The starting design is a 67-residue minibinder that lays two helices against a largely helical patch on a Fis family transcriptional regulator from Burkholderia sp. 8Y.

Target sequence: MLLPLPIETASKMSLAIHIALAACRREGSGTAYQFNELLRVLYMTLFLQENGFGALPLELYARAEKNLNGCLSRGKQGDHWFIDAETAAVLEQVLRLHDEQLRRITNRDLTAARERLEGFIKSARVSPLPDEVRLAVLEVQANSRPS

Starting design: DAARIRQLQDLIVSLKEDYADAMVELRGLLAAAGGDDPEILAEIEMHRQGFISNVQVTKDAIEELRQ

Here is the predicted structure of the unmutated complex.
């Protein structure tokens, strides 16, 4: 499968994930489904970048993951499935790259990234990101909080 | 705004089609697991709730563009 994605398919995928984020930006509209979709796209964007499509810093991916997991924890505890403005801003940077990826990749690229995602989901790993990057983001965010 | 409304209307059609396809797959997995697997049943409900929400948010976006 060496053909690029059809333009209509890429556009629908892009629009669908932006709607999922919008649902989580409206009090009472978000569900666990949108959070799962946003996490899947986060990791898909990372895997596609590792295959040569984009150059966002790994720290940005780790920050998005951490912030999304925080929002997800609140939803699981019975709070709203809601994404705050700071987390949304980080996610929007990832989604802009993902939109660009969808316009450039082939079905082969997409399938390879999906297979990596499925392998990760079935593994015992809690994140596809290196532990040192994740820990560094946790320390930086803790130190950046107002005292 | 007419072109953007058309894109959002097309998205609703796509969301319905994707949901129908997901339900065929998930109900098939449920049947293969004996019809009462609680994890598969929870996943079906999660997809249903997510679909309803995505459609409503999209409809709200269309209405907002129409004023």
């Amino acid at each position: 499968m060496l053909l690029p994605l059809p333009i209509e398919t890429a556009s629908k995928m892009s629009l669908a994930i932006h709607i999922a984020l919008a649902a989580c930006r409206r009090e009472g509209s978000g569900t666990a489904y949108q959070f799962n979709e946003l996490l899947r796209v986060l990791y898909m964007t990372l895997f596609l970048q590792e295959n040569g499509f984009g150059a966002l810093p790994l720290e940005l991916y780790a920050r998005a993951e951490k912030n999304l997991n925080g929002c997800l924890s609140r939803g699981k505890q019975g709070d709203h499935w809601f994404i705050d403005a700071e987390t949304a801003a980080v996610l929007e940077q990832v989604l802009r790259l993902h939109d660009e990826q969808l316009r450039r990749i082939t079905n082969r690229d997409l399938t390879a990234a999906r297979e990596r995602l499925e392998g990760f989901i079935k593994s015992a790993r809690v994140s596809p990101l290196p532990d040192e990057v994740r820990l560094a983001v946790l320390e930086v965010q803790a130190n950046s909080r107002p005292s | 705004d007419a072109a953007r409304i058309r894109q959002l209307q097309d998205l609703i059609v796509s969301l319905k089609e994707d949901y129908a396809d997901a339900m065929v797959e998930l109900r098939g997995l449920l049947a293969a697991a004996g019809g009462d697997d609680p994890e598969i049943l929870a996943e079906i409900e999660m997809h249903r709730q997510g679909f309803i929400s995505n459609v409503q948010v999209t409809k709200d976006a269309i209405e907002e563009l129409r004023q």

On the binder's first helix, Leu8, Leu11 and Ser14 cover the target's Lys12, Leu15, Ala16 and Ile19. On the second, Met46 and His47 meet the target around Tyr33, while Gly50, Ser53 and Asn54 supply hydrogen bonds, and Val57 and Asp60 reach target Arg26. All structures and binding effects here are computed, and none has been measured.

## Trial 1: Gly50 to glutamine

Glutamine in place of Gly50 yields a far looser predicted binder. The glycine backbone hydrogen-bonds to target Gln34, whereas the variant cannot be placed on the target with confidence. The helix probably lies too close here to admit a long side chain.

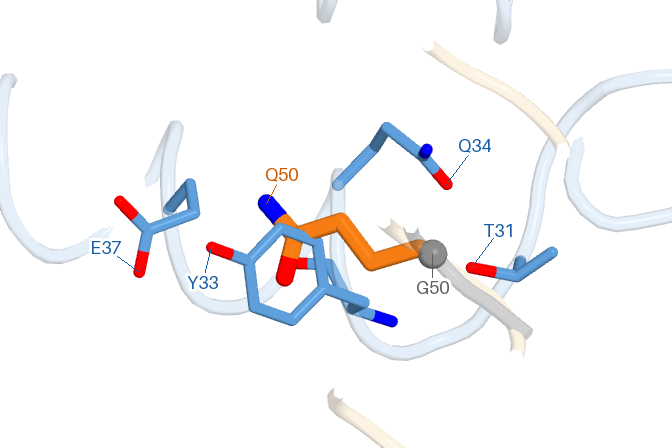
Glutamine (orange) in place of Gly50 (gray), laid onto the earlier pose, with target Thr31, Tyr33, Gln34 and Glu37 in blue. The close-ups each come from a single predicted structure, whose polar contacts are dashed; some don't hold up in repeat predictions, and the text doesn't count them.

## Trial 2: Glu64 to isoleucine

With isoleucine in place of Glu64, the complex shows essentially unchanged predicted binding. The glutamate only grazes target Arg26, and isoleucine finds no lasting partner, so little seems to be at stake, although binder Leu11 slips off target Ile19. The starting design remains the current lead.

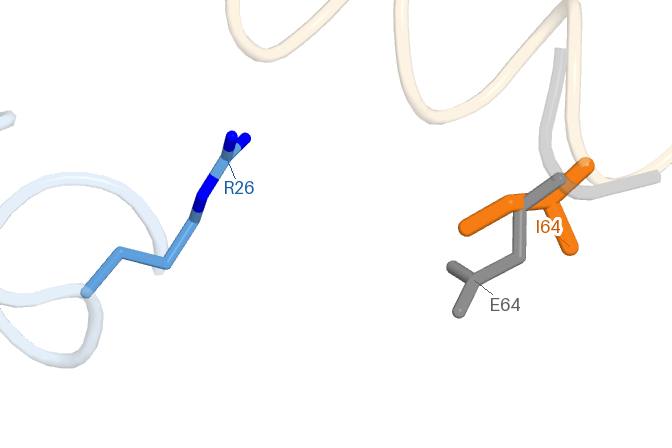
Isoleucine in place of Glu64, near target Arg26.

## Trial 3: Met46 to glutamine

The variant with glutamine in place of Met46 is predicted to bind less tightly than the current lead. Both side chains rest against target Ala32 and Tyr33, but a polar amide probably suits that methyl group and ring less well. Target Gln34 also trades its hydrogen bond with binder Gly50 for one with Ser53.

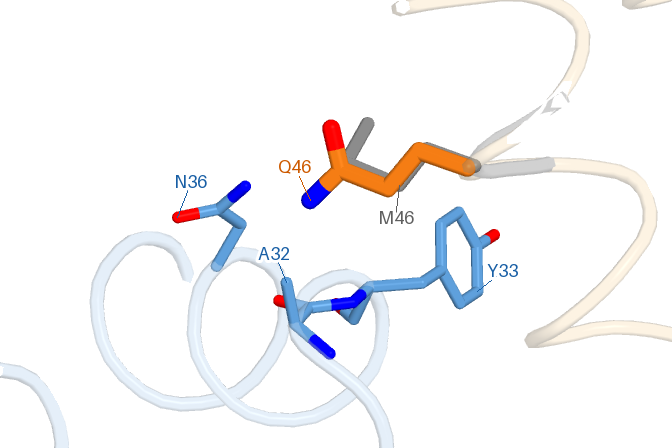
Glutamine in place of Met46, beside target Ala32, Tyr33 and Asn36.

## Trial 4: Leu8 to serine

Serine in place of Leu8 gives a looser binder in the prediction. Leucine leans on target Leu15, which the short, polar serine hardly reaches. The likely cost is lost hydrophobic contact, and a new hydrogen bond from binder Ser53 to target Gln34 does not make up for it.

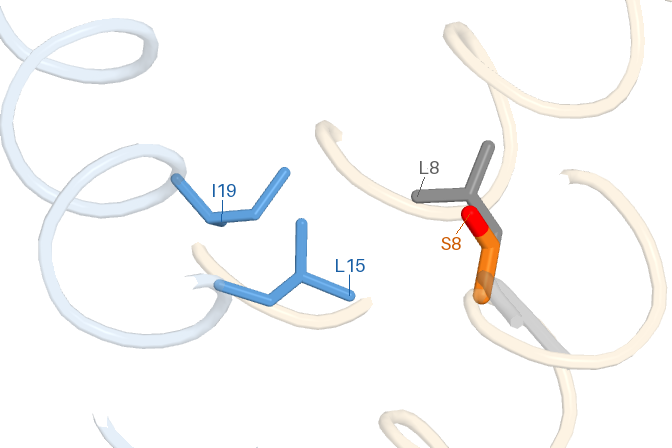
Serine in place of Leu8, with target Leu15 and Ile19.

## Trial 5: Val57 to glutamate

With glutamate in place of Val57, modelled binding is severely impaired. Valine nestles among target Ile19, Ala23 and Arg26, while the variant has no reliable bound arrangement. Despite the nearby arginine, this spot appears too hydrophobic to repay stripping water from a carboxylate.

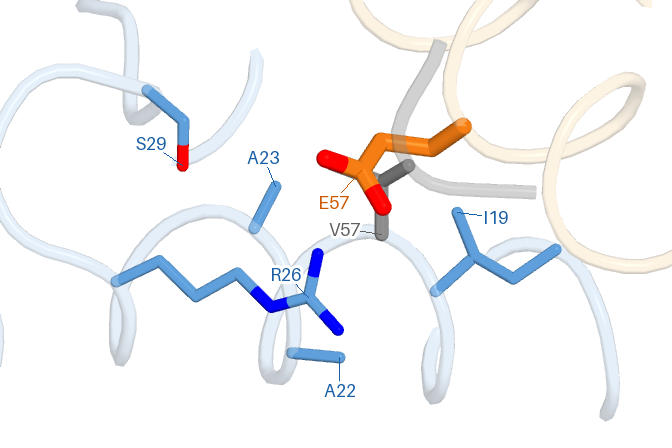
Glutamate in place of Val57, among target Ile19, Ala22, Ala23 and Arg26.

## Trial 6: Ser53 to glutamine

The variant carrying glutamine in place of Ser53 is expected to bind more weakly than the current lead. Serine hydrogen-bonds to the backbone of target Ser29. Glutamine touches and bonds to the same residue, but the backbone bond goes, as does binder Leu11's contact with target Ile19. The shorter side chain may let the binder sit more snugly.

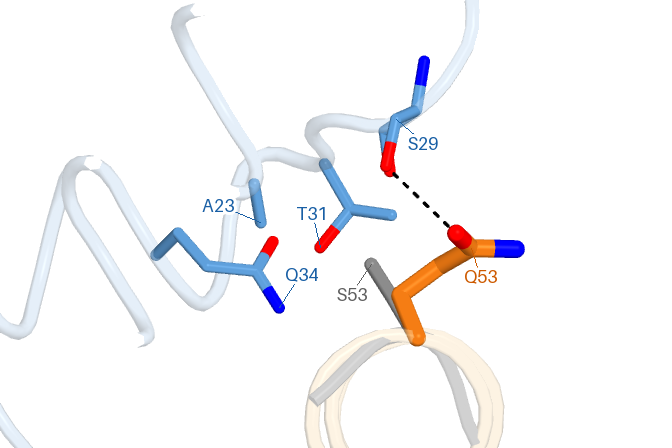
Glutamine in place of Ser53, near target Ser29, Thr31 and Gln34.

## Trial 7: Asn54 to tyrosine

Tyrosine in place of Asn54 yields a binder predicted to be about equivalent to the current lead, and it is not kept. Asparagine touches target Ile19 and hydrogen-bonds to Gln34. Tyrosine bonds instead to the backbone of target Ala16 and spreads across Ala16, Ile19, Ala20, Tyr33 and Gln34. The wider footprint may be offset by losing both the Gln34 bond and binder Leu11's contact with target Ile19.

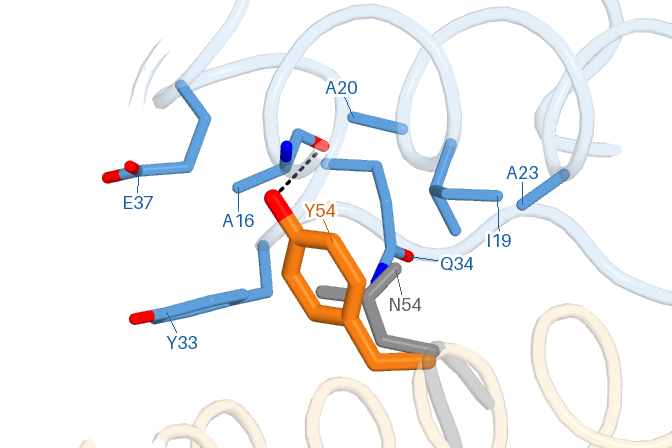
Tyrosine in place of Asn54, with target Ala16, Ile19, Ala20, Tyr33 and Gln34.

## Trial 8: Val57 to aspartate

With aspartate in place of Val57, predicted binding falls sharply. Valine's fit against target Ile19, Ala23 and Arg26 gives way to an uncertain placement of the whole binder. Acids of two lengths fare alike, which points to charge as the likely problem.

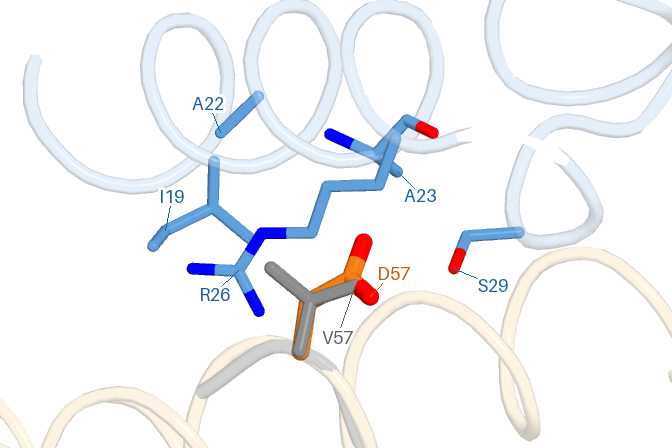
Aspartate in place of Val57, laid onto the earlier pose beside target Ile19, Ala22, Ala23 and Arg26.

## Trial 9: Leu11 to isoleucine

The variant with isoleucine in place of Leu11 is computed to bind far less tightly than the current lead. Leucine covers target Leu15, Ala16 and Ile19, but its isomer leaves the binder without a convincing position. Isoleucine is similarly greasy, so the cause is probably shape: it branches at the beta carbon, right beside the backbone.

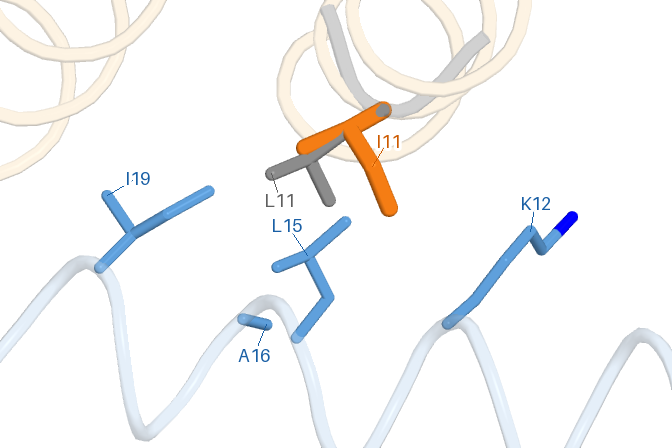
Isoleucine in place of Leu11, facing target Lys12, Leu15, Ala16 and Ile19.

## Trial 10: Leu11 to valine

Valine in place of Leu11 produces a much looser predicted binder. It still reaches target Leu15 and Ile19 but misses Ala16. Binder Ser14 also leaves target Lys12, while binder Thr58 picks up target Ile19. Valine shares isoleucine's beta branch, strengthening the inference that this shape fits poorly or strains the helix.

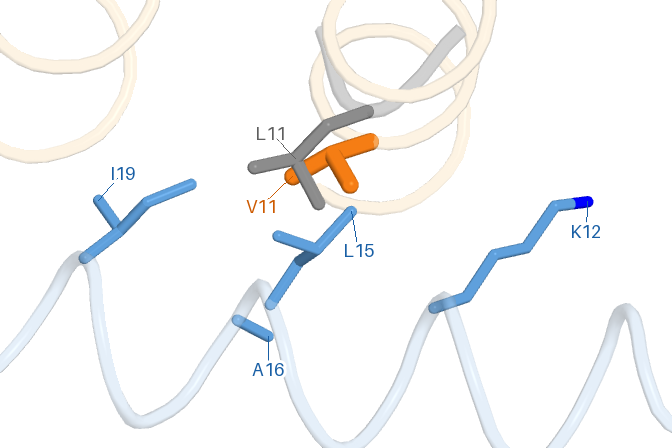
Valine in place of Leu11, facing target Lys12, Leu15, Ala16 and Ile19.

## Trial 11: Met46 to serine

With serine in place of Met46, the complex shows greatly impaired binding in the model. Serine merely brushes target Ala32 and Tyr33, where methionine sits firmly. Binder Gly50 loses its bond to target Gln34, and binder Leu11 its contact with target Ile19. Alongside the milder setback with glutamine, this suggests that both reach and nonpolar character matter.

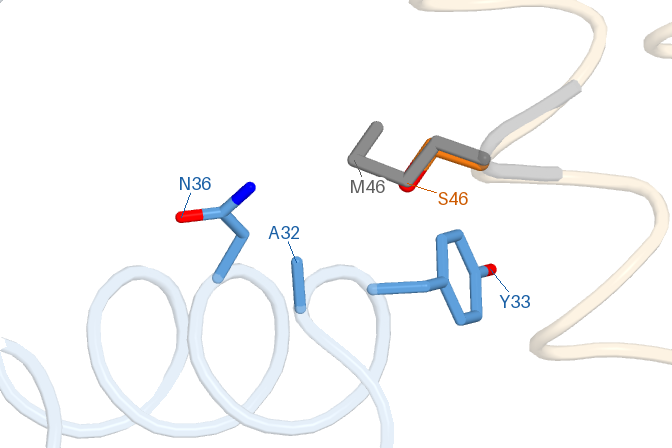
Serine in place of Met46, beside target Ala32, Tyr33 and Asn36.

## Trial 12: Leu11 to phenylalanine

The variant with phenylalanine in place of Leu11 is predicted to bind more tightly, and it becomes the current lead. The ring keeps leucine's contacts with target Leu15, Ala16 and Ile19 and adds Lys12. Binder Gln7 takes over from Leu8 against target Leu15. A flat ring plausibly covers more of this helix face without crowding near its own backbone.

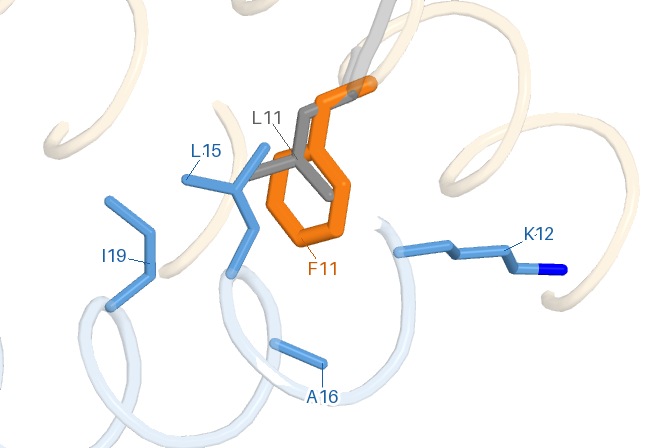
Phenylalanine in place of Leu11, facing target Lys12, Leu15, Ala16 and Ile19.

## Trial 13: Arg6 to lysine

Lysine in place of Arg6 gives a binder whose expected affinity roughly matches the current lead's. Neither side chain holds a persistent contact with the target, and both are positively charged, which probably explains the tie. Arginine stays.

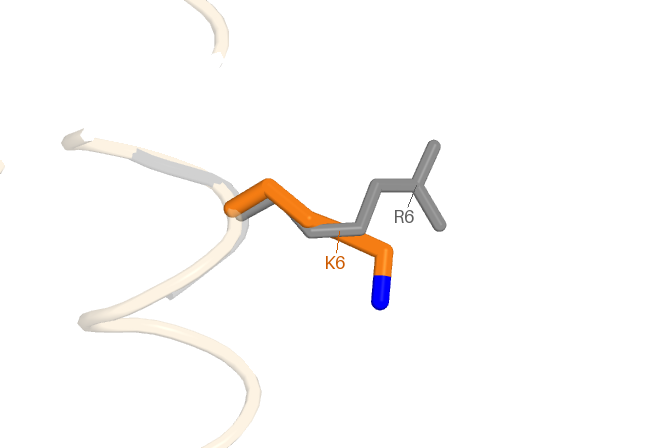
Lysine in place of Arg6, with no target residue close enough to draw.

## Trial 14: Ala61 to leucine

With leucine in place of Ala61, predicted binding improves, and the substitution joins Phe11 in the current lead. Alanine has no regular partner, and leucine only skims target Ile19 and Arg26. Binder Leu8 regains target Leu15, but binder Val57 loses target Ile19, and binder Asp60 loses its salt bridge to target Arg26. Leucine may shelter the edge of the hydrophobic patch, though these contacts do not clearly explain the gain.

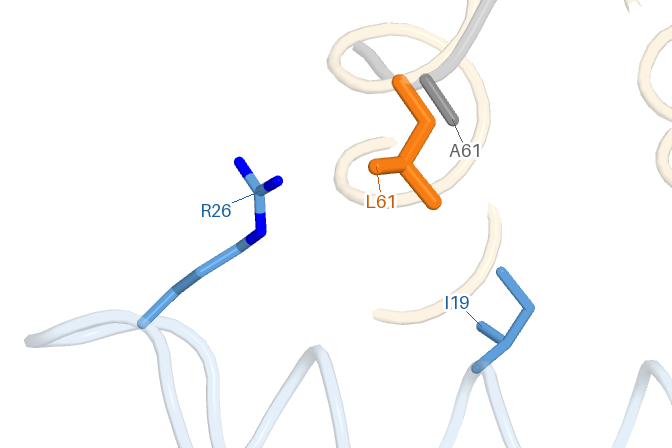
Leucine in place of Ala61, near target Ile19 and Arg26.

## Trial 15: Phe11 to histidine

The variant with histidine in place of Phe11 is modelled to bind about as tightly as the current lead. Phenylalanine at this stage lies against target Leu15, Ala16 and Ile19, and histidine retains Leu15 and Ala16. That a more polar ring keeps pace suggests shape counts for more than greasiness here. Phenylalanine is retained.

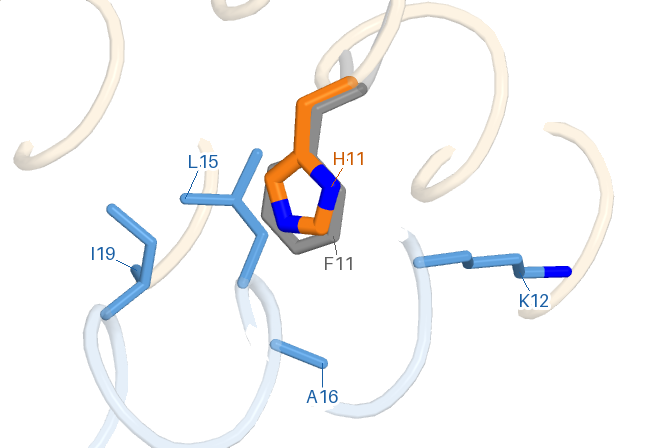
Histidine in place of Phe11, facing target Lys12, Leu15, Ala16 and Ile19.

## Trial 16: Gly50 to isoleucine

Isoleucine in place of Gly50 yields a far weaker predicted binder. The backbone bond to target Gln34 is replaced by side-chain contact with Tyr33. Binder Leu8, Met46 and His47 lose target Leu15, Ala32 and Tyr33 respectively, although binder Ser53 gains a bond to target Gln34 and binder Val57 regains target Ile19. As with glutamine, added bulk seems to disturb a close fit.

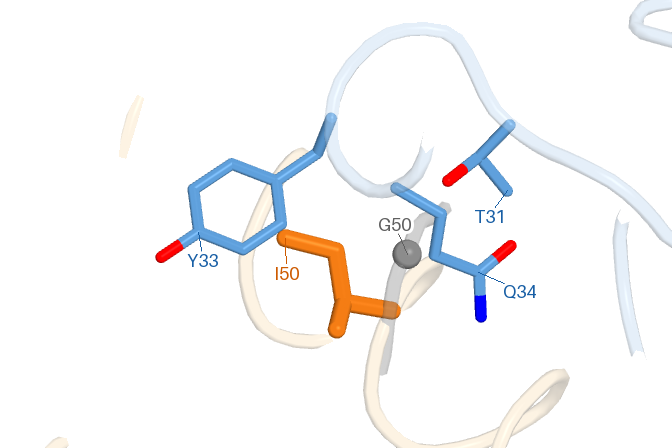
Isoleucine in place of Gly50, with target Thr31, Tyr33 and Gln34.

## Trial 17: Asn54 to glutamine

With glutamine in place of Asn54, computed binding is about the same. Glutamine preserves the hydrogen bond to target Gln34, adds bonds to the target backbone at Ala16 and Ala20, and presses against Ile19 and Ala20. Binder Gln7 also bonds to target Ser11, and binder Val57 recovers target Ile19. The new bonds may only repay the cost of taking polar groups out of water. Asparagine stays.

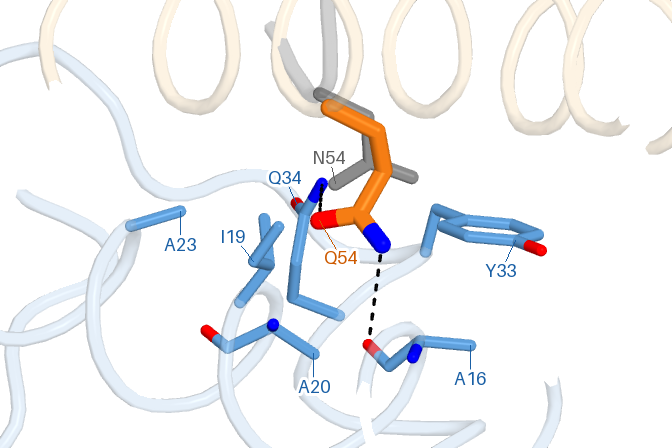
Glutamine in place of Asn54, with target Ala16, Ile19, Ala20 and Gln34.

## Trial 18: Gln7 to glutamate

The variant with glutamate in place of Gln7 is predicted to bind about as well as the current lead, and it is not carried forward. Both residues lie against target Leu15, probably through the carbon stem they share, so the charge at the tip seems to matter little.

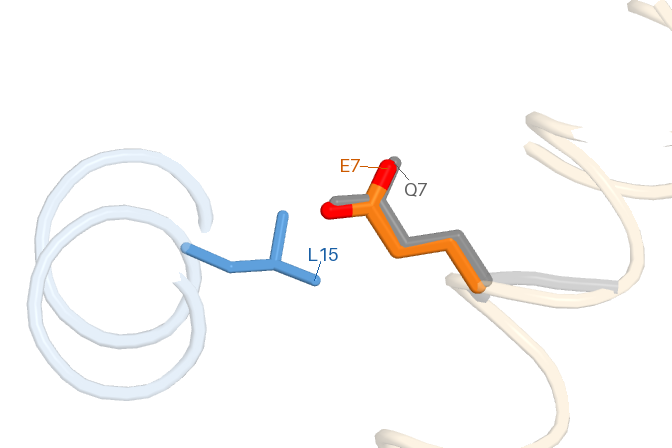
Glutamate in place of Gln7, beside target Leu15.

## The final design

The best design carries phenylalanine in place of Leu11 and leucine in place of Ala61. It is predicted to bind far better than the starting design, and its interface is modelled with confidence.

Final sequence: DAARIRQLQDFIVSLKEDYADAMVELRGLLAAAGGDDPEILAEIEMHRQGFISNVQVTKDLIEELRQ

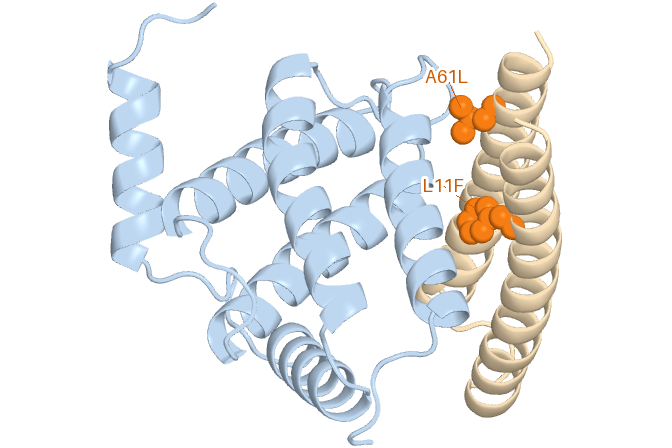
The whole final complex, with the target pale blue, the binder pale orange and the changed side chains, Phe11 and Leu61, as orange spheres.

## What this target wants

On the binder's first helix, the predictions favor covering target Leu15, Ala16 and Ile19 with a ring at position 11. Phenylalanine beats leucine and histidine does about as well as phenylalanine, while beta-branched isoleucine and valine do far worse than leucine. Binder position 8 prefers leucine to serine against target Leu15.

On the second helix, they favor a long nonpolar side chain at position 46 against target Ala32 and Tyr33, glycine at 50 for the backbone bond to target Gln34, and a small serine at 53 for the backbone of target Ser29. Binder position 57 is best left as hydrophobic valine, which ends up against target Ala22, Ala23 and Arg26, and leucine improves on alanine at 61.

Binder position 54 accepts asparagine, glutamine or tyrosine, with no predicted reward for extra contacts, and positions 6, 7 and 64 tolerate the substitutions tried. The final model has salt bridges from binder Asp18 to target Lys12 and from binder Glu64 to target Arg26, but no trial isolates their value. What the predictions most clearly disfavor in the binder is bulk at 50, an acid at 57, beta branching at 11 and a short polar side chain at 46.